# Designing a minibinder against an AMIN-like domain

Our target was the AMIN-like domain-containing protein from an Acidimicrobiia bacterium.

Target sequence: MRGPVVAVVLAMTMATAACSGSSSKATKASTTTVAIATTSTSALSSTTTAGSTSPVSAAPTQPTAHLVAVRAARQGTSDRVVFEFSDRVPGYKIAYTSERLSDTAGRQVTVTGSATLLVRMESAGGFNLDTGKPTYTGPKQVQPTGTQAVQQLAQVDDFEGVLRWAIGVRGQVGFKVSTLTSPARLAIDVGS

Starting binder: DYLEYIYKRSKKVGFPSLFQLFYNYSDILSFEDVNKIFDYVENNPKLSDKEILDYFISVLDEIQ

Folding the sequences together gives this model.
């Protein structure tokens, strides 16, 4: 009979050096040949509210977590954004983004602020797909009062177990992520 | 009730997540739009979930 047509093209591409021309701020000369990999990481960082601007993540958990509330308020020296769940805290990826945010239908979502912190929650949603009932019936845009850095929250989308919310921030300030119980909460402390 | 209708019918056409789309865009979609989409899916039973999503988006684009 006719055999399968298998065309496998093995592309042997060499990495191109794209390092030309972008080192405008490089300090030239370290004559020291010793690379000291000792990062004297302060053990004190766990006792302060100072956060980082680097992405933070946690692996998805099962079963799907159901969002019930979203809020933000000033808490001490930071603004706390809370995503409350009826069951458990989902996995997440939380990072600043400069990309245009589009919902499932490709429509743009914007938030007030010069920086945007994207909260992507996985195995999560504001709907119980087993019952067909929404679990989150709050506003899709939240204007917190009394916050200093956090200016607006907005739902980006909620589809097929991926729940995304954007936090509009007055600048790219540090944040810290924690999980709380009774009730289950994902908390994001955005520094001043 | 409307939520029960879109939930049950979304499951019947084999794309349960359509319920979420209809709920998420309920401020834009009319009942006529919802039924137009369901009818299209039922009349085209070999469509993939992606093709159904693309059709849903095209209906939204025509409204706005």
């Amino acid at each position: 009979m006719r055999g399968p047509v298998v065309a496998v093209v093995l592309a042997m591409t060499m990495a191109t050096a794209a390092c030309s021309g972008s080192s405008s701020k490089a300090t030239k000369a370290s004559t020291t040949t010793v690379a000291i990999a000792t990062t004297s990481t302060s053990a004190l960082s766990s006792t302060t509210t100072a956060g980082s601007t680097s992405p933070v993540s946690a692996a998805p958990t099962q079963p799907t977590a159901h969002l019930v509330a979203v809020r933000a308020a000033r808490q001490g020296t930071s603004d706390r954004v809370v995503f409350e769940f009826s069951d458990r805290v989902p996995g997440y990826k939380i990072a600043y983004t400069s990309e245009r945010l589009s919902d499932t239908a490709g429509r743009q979502v914007t938030v007030t602020g010069s920086a945007t912190l994207l909260v992507r929650m996985e195995s999560a949603g504001g709907f119980n797909l087993d019952t067909g009932k929404p679990t989150y019936t709050g506003p899709k845009q939240v204007q917190p009062t009394g916050t200093q850095a956090v200016q607006q929250l907005a739902q980006v989308d909620d589809f097929e177990g991926v729940l995304r919310w954007a936090i509009g921030v007055r600048g790219q300030v540090g944040f810290k992520v924690s999980t709380l119980t009774s009730p289950a909460r994902l908390a994001i402390d955005v520094g001043s | 009730d409307y939520l029960e209708y879109i939930y049950k019918r979304s499951k019947k056409v084999g794309f349960p997540s359509l319920f979420q789309l209809f709920y998420n865009y309920s401020d834009i979609l009319s009942f006529e739009d919802v039924n137009k989409i369901f009818d299209y899916v039922e009349n085209n039973p070999k469509l993939s979930d992606k093709e159904i999503l693309d059709y849903f988006i095209s209906v939204l684009d025509e409204i706005q």

All the structures and effects that follow were predicted by computer, and none has been checked in the laboratory.

## Around the target's Ala105 loop

Let's begin with Tyr25His, in the binder's helix 2. The tyrosine hydrogen-bonded to target Asp103 and the Ala105 backbone, and rested against both residues. Computed binding hardly moved, so the starting design remained the template, our best design so far. Histidine kept a bond to Asp103 and lay against target Ala105 and Arg107, suggesting that another polar ring could serve.

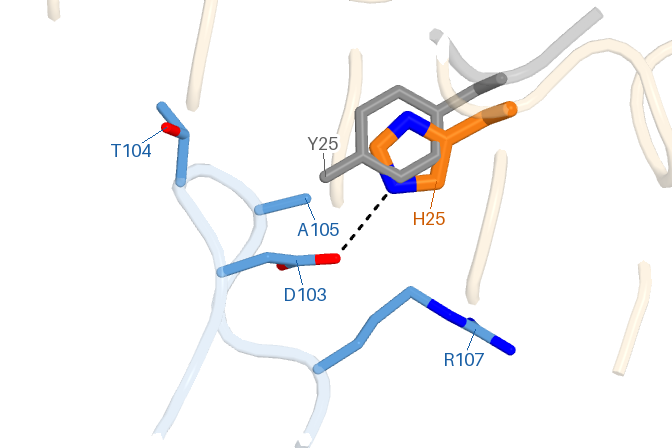
Tyr25His beside target Asp103, Ala105 and Arg107, with the old side chain gray, the new one orange and target residues blue. Here and below, any dashes link polar atoms that lie close in one sampled model; only those that persist from model to model count as bonds in the text.

Next, Tyr25Gly came with Phe15Gly and Leu60Met. The binder's Phe15 had grazed target Phe159 and Glu160, and its Leu60 had brushed Ala105. Computed binding went down. The binder shifted, and although Met60 reached target Arg107, the glycines offered almost no contact. Losing the tyrosine's bonds plausibly contributed.

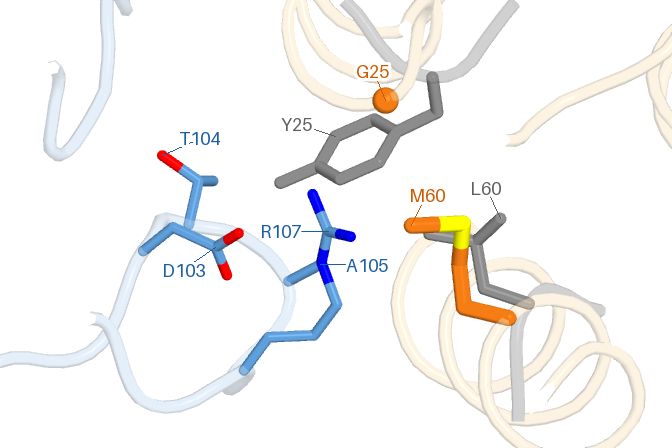
Tyr25Gly and Leu60Met near target Asp103, Ala105 and Arg107.

## Helix 2 and the binder's N-terminus

Now take Gln20Arg, Leu53His and Gln64Glu. Gln20 lay against target Leu129 and Phe159 and bonded to the Glu160 backbone; Leu53 skimmed target Thr104, and Gln64 had no lasting partner. This variant was expected to be a far weaker binder. No reliable placement emerged, leaving no contacts to explain why.

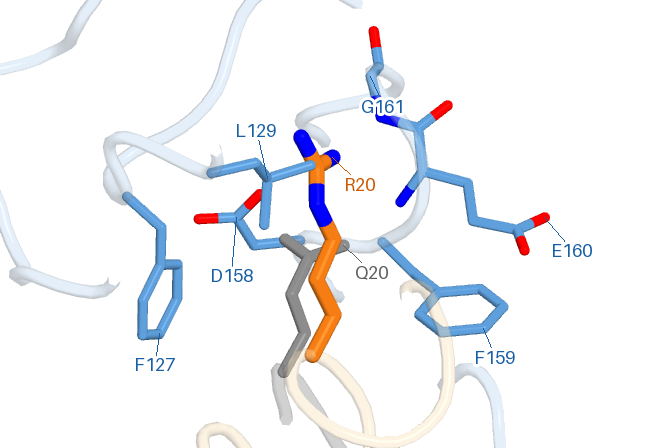
Gln20Arg laid onto the earlier pose, near target Leu129, Phe159 and Glu160.

Asp1Thr changed the binder's first residue, which had no stable target contact. Computed binding was essentially unchanged, and the template stayed. Threonine found no partner either, which probably explains the indifference.

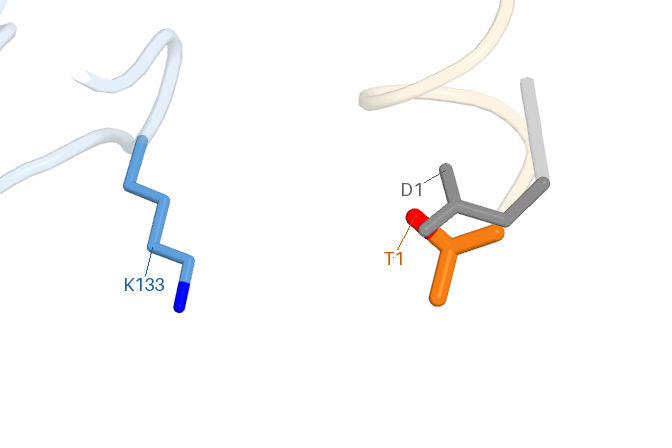
Asp1Thr near target Lys133.

Another variant combined Leu3Gln, Gln20Asn and Leu53Ile. Alongside the contacts we just saw for positions 20 and 53, Leu3 lightly touched target Pro134. The trio was predicted to weaken binding. In a shifted pose, Gln3 met Pro134 and Ile53 grazed target Phe159. Asn20 lay against target Phe127 and Phe159 without the Glu160 backbone bond, perhaps being too short.

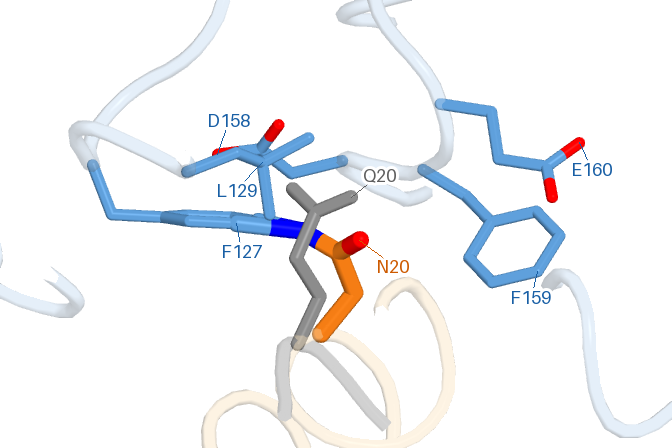
Gln20Asn among target Phe127, Leu129, Phe159 and Glu160.

Then came Leu3Ile, Phe15His and Leu21Val. Leu3 and Phe15 made only glancing contacts, whereas Leu21 sat against target Phe159. Computed binding fell sharply. With no trustworthy pose, we could only suspect that the shorter valine covered that ring poorly.

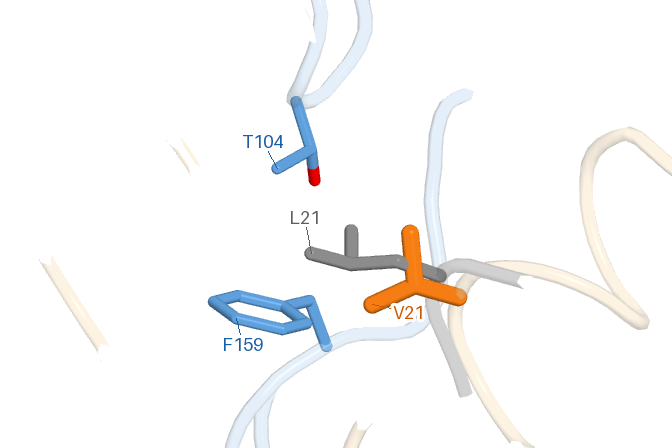
Leu21Val near target Thr104 and Phe159.

## Helix 4 and the edges of the interface

Consider Asp49Lys, in helix 4, where the aspartate sat near the likewise negative target Glu160. The mutation was predicted to strengthen binding, and this variant became the template. Lys49 formed a salt bridge with Glu160, presumably turning repulsion into attraction. The pose also shifted, bringing binder Leu3 onto target Pro134 and binder Phe19 onto target Leu129.

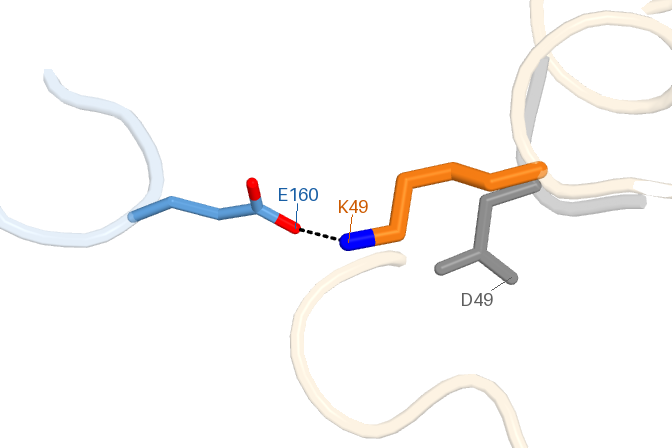
Asp49Lys beside target Glu160, with the old binder laid onto the new pose.

Leu3Gln was then tried alone, with the helix 1 leucine now resting on target Pro134. Computed binding went up, and the mutation was carried forward. Glutamine touched the same proline, so the contacts did not explain the gain. Notice that this mutation had earlier belonged to a losing trio: a group's result need not describe each member.

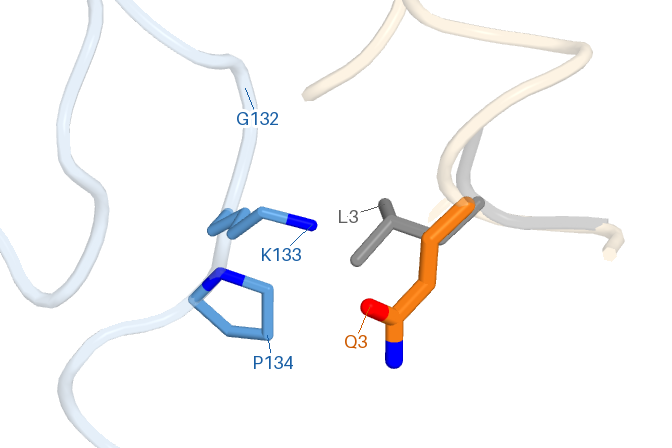
Leu3Gln near target Gly132, Lys133 and Pro134.

Asn35Glu, in helix 3, arrived with Val59Tyr and Leu60Val, in helix 4. Of the old residues, only Leu60 reached the target, brushing Ala105 and Arg107. The variant was expected to be a stronger binder and became the template. None of the new residues made a persistent target contact, so the reason remained unclear.

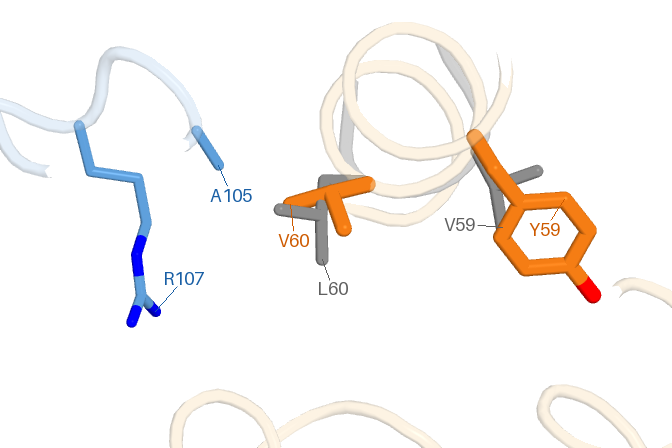
Leu60Val and Val59Tyr, shown with target Ala105 and Arg107.

## Facing target Phe127 and Phe159

We turn to Phe19Ala, Tyr23His and Ile63Val. Phe19 covered target Phe127, Leu129 and Gly132, Tyr23 lay against Phe127 and Pro134, and Ile63 had no regular partner. Computed binding rose, and all three entered the template. Ala19 retained only Phe127, while His23 kept both of tyrosine's partners. Binder Gln20 left Leu129 and gained hydrogen bonds to the side chain and backbone of target Asp158, and binder Tyr25 gained one to the Thr104 backbone. Smaller side chains may have let helix 2 settle better, though no mutation could be credited individually.

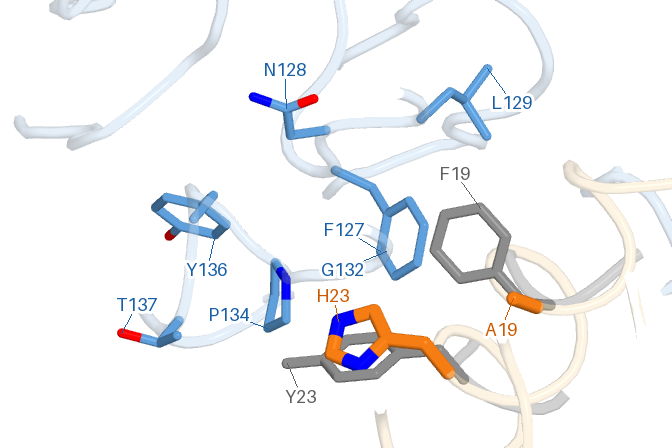
Tyr23His and Phe19Ala near target Phe127, Leu129, Gly132 and Pro134.

Next were Asp1Phe, Ser17Gly and Val60Ala. In this template, Asp1 formed a salt bridge with target Lys133, and Val60 rested on Ala105. Ser17 touched target Leu129, Phe159 and Glu160, hydrogen-bonding to the last. The combination was predicted to weaken binding greatly. Phe1 and Ala60 lost their partners and Gly17 scarcely reached its own, despite a new bridge between binder Asp27 and target Arg107. Glycine may also have loosened helix 2.

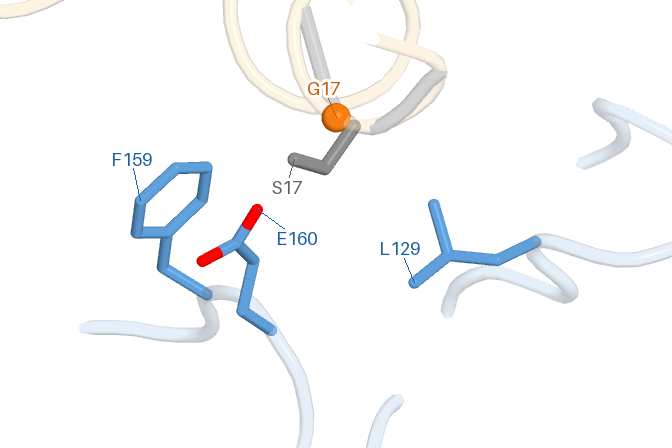
Ser17Gly beside target Leu129, Phe159 and Glu160.

## Back at the Ala105 loop

Tyr25Arg replaced the ring that lay against target Asp103 and Ala105 and bonded to Asp103 and the Thr104 and Ala105 backbones. Computed binding went down. Arginine made a salt bridge with Asp103, but approached the positive target Arg107 and gave up the packing and backbone bonds. Remember that histidine was tolerated: a polar ring seemed to suit this mixed-charge loop better than a full positive charge.

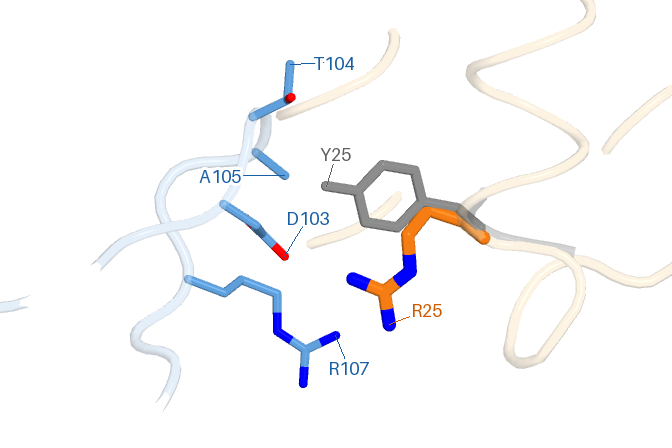
Tyr25Arg near target Asp103, Thr104, Ala105 and Arg107.

Val60Pro altered the helix 4 residue resting on target Ala105. The result was expected to be a much weaker binder. The pose moved, Pro60 merely grazed target Arg2 and Val5, and binder Tyr25 lost its Thr104 bond. Proline cannot donate a backbone hydrogen bond and probably distorted the helix.

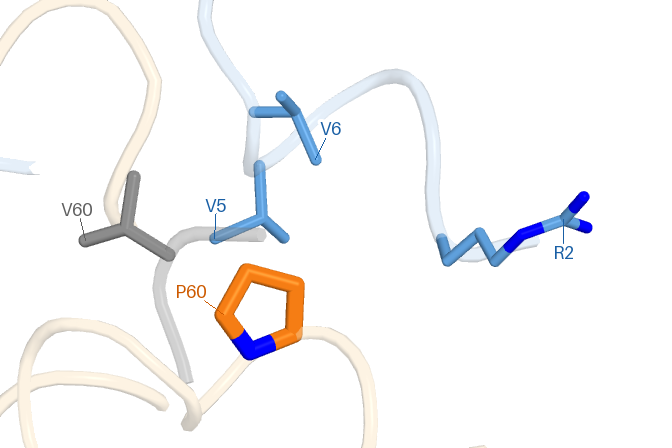
Val60Pro with target Arg2, Val5 and Val6, the old binder laid onto the new pose.

## Around target Leu129, Phe159 and Glu160

Ser17Tyr, Gln20Trp and Leu21Ile all changed helix 2. Each old residue touched target Phe159; Ser17 also bonded to Glu160, and Gln20 to Asp158 and the Glu160 backbone. Computed binding dropped steeply. The new residues all found contacts, with Trp20 spreading across target Gly126, Phe127, Pro134 and Asp158. However, binder Lys49 lost its salt bridge, Asn24 its Asp158 bond and Phe15 its hold on Phe159. The added bulk may have displaced these neighbors.

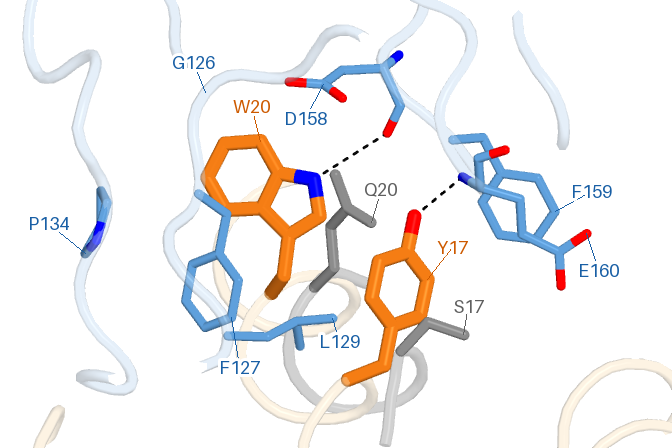
Gln20Trp and Ser17Tyr near target Phe127, Asp158, Phe159 and Glu160.

Ser17Ala removed only the hydroxyl that bonded to target Glu160. Computed binding stayed about level, and the template kept serine. Alanine still touched target Phe159 and Glu160, so a small, snug side chain apparently mattered more than the hydrogen bond.

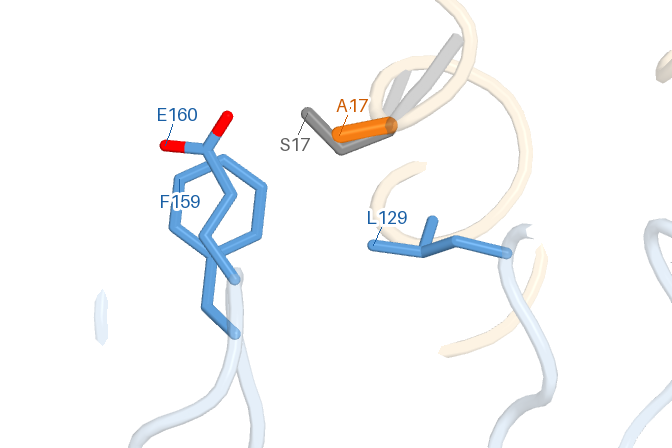
Ser17Ala beside target Leu129, Phe159 and Glu160.

Now look at Tyr7Phe, Gln20Asn and Ile57Leu. Tyr7 lay along target residues 129 to 132, bonding to the Leu129 and Asp130 backbones; Gln20 held Asp158 and Glu160, and Ile57 touched Ala105. Together the mutations were predicted to weaken binding. Leu57 kept its contact, but Phe7, lacking a hydroxyl, lost tyrosine's bonds, and Asn20 bonded only to the Asp158 backbone. Either loss could have been responsible.

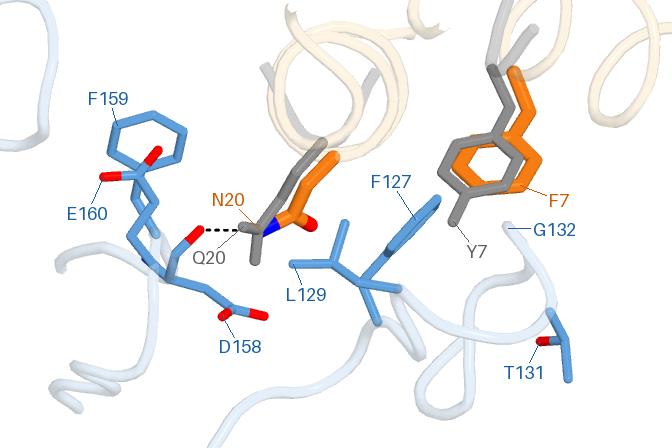
Tyr7Phe and Gln20Asn near target Leu129, Gly132, Asp158 and Glu160.

Ala19Arg lengthened a residue that touched only target Phe127. This variant was expected to be a weaker binder. Arginine kept that contact and bonded to the target's Gly132 backbone, but binder Tyr7 lost its packing against Leu129. As with the earlier phenylalanine, a large side chain may have crowded this spot.

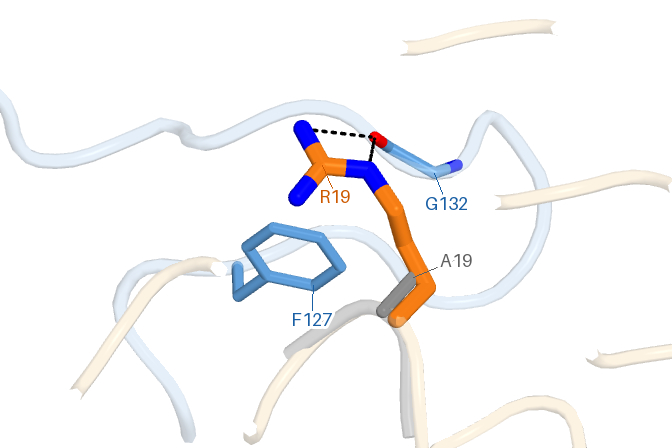
Ala19Arg beside target Phe127 and Gly132.

Asp1Glu, Glu4Trp and Leu53Arg came together. Asp1 paired with target Lys133, Glu4 had no settled partner, and Leu53 now rested on target Phe159. Computed binding declined. Glu1 and Trp4 made no lasting contact, Arg53 only skimmed Phe159, and binder Phe15 and Lys49 lost their hold on Phe159 and Glu160, respectively. A charge may have been unsuitable on this hydrophobic patch.

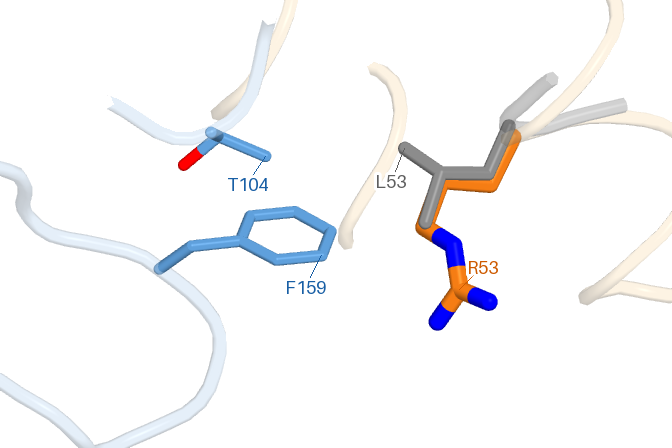
Leu53Arg near target Thr104 and Phe159.

## What this target wants

The best design was the template carrying Leu3Gln, Phe19Ala, Tyr23His, Asn35Glu, Asp49Lys, Val59Tyr, Leu60Val and Ile63Val. It was expected to be a far stronger binder than the start, with a confidently modelled interface.

Final binder: DYQEYIYKRSKKVGFPSLAQLFHNYSDILSFEDVEKIFDYVENNPKLSKKEILDYFISYVDEVQ

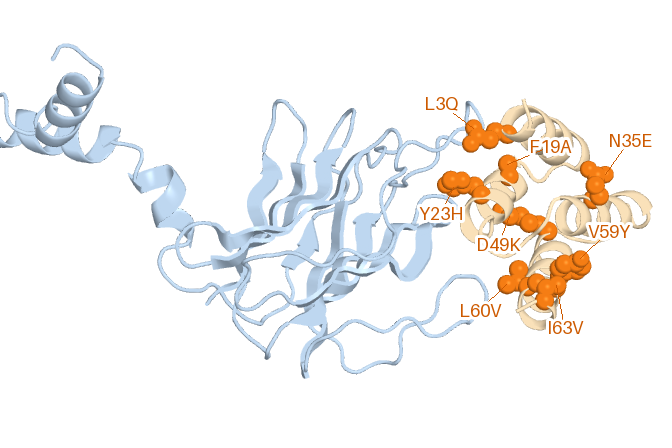
The whole final complex, with the target pale blue, the binder pale orange and side chains that differ from the start as orange spheres.

The predictions favored hydrophobic cover for target Phe159, from binder Phe15, Leu21 and Leu53, and a positive residue at binder position 49 opposite target Glu160. Along helix 2, they favored serine or alanine at 17, alanine at 19 with histidine at 23 against target Phe127, and Gln20 and Asn24 bonding to target Asp158. Every replacement of Gln20 fared worse, though always alongside other mutations.

On the flanks, the favored design had Tyr7 bonding to the target's Leu129 and Asp130 backbones and a polar ring at 25 facing Asp103, with Ile57 and Val60 against Ala105. Glutamine was preferred to leucine at 3.

The clearest things to avoid were a negative charge at 49, arginine at 19 or 25, and proline at 60. Evidence from combined mutations also argued against stripping side chains down to glycine or adding bulk at 17 and 20.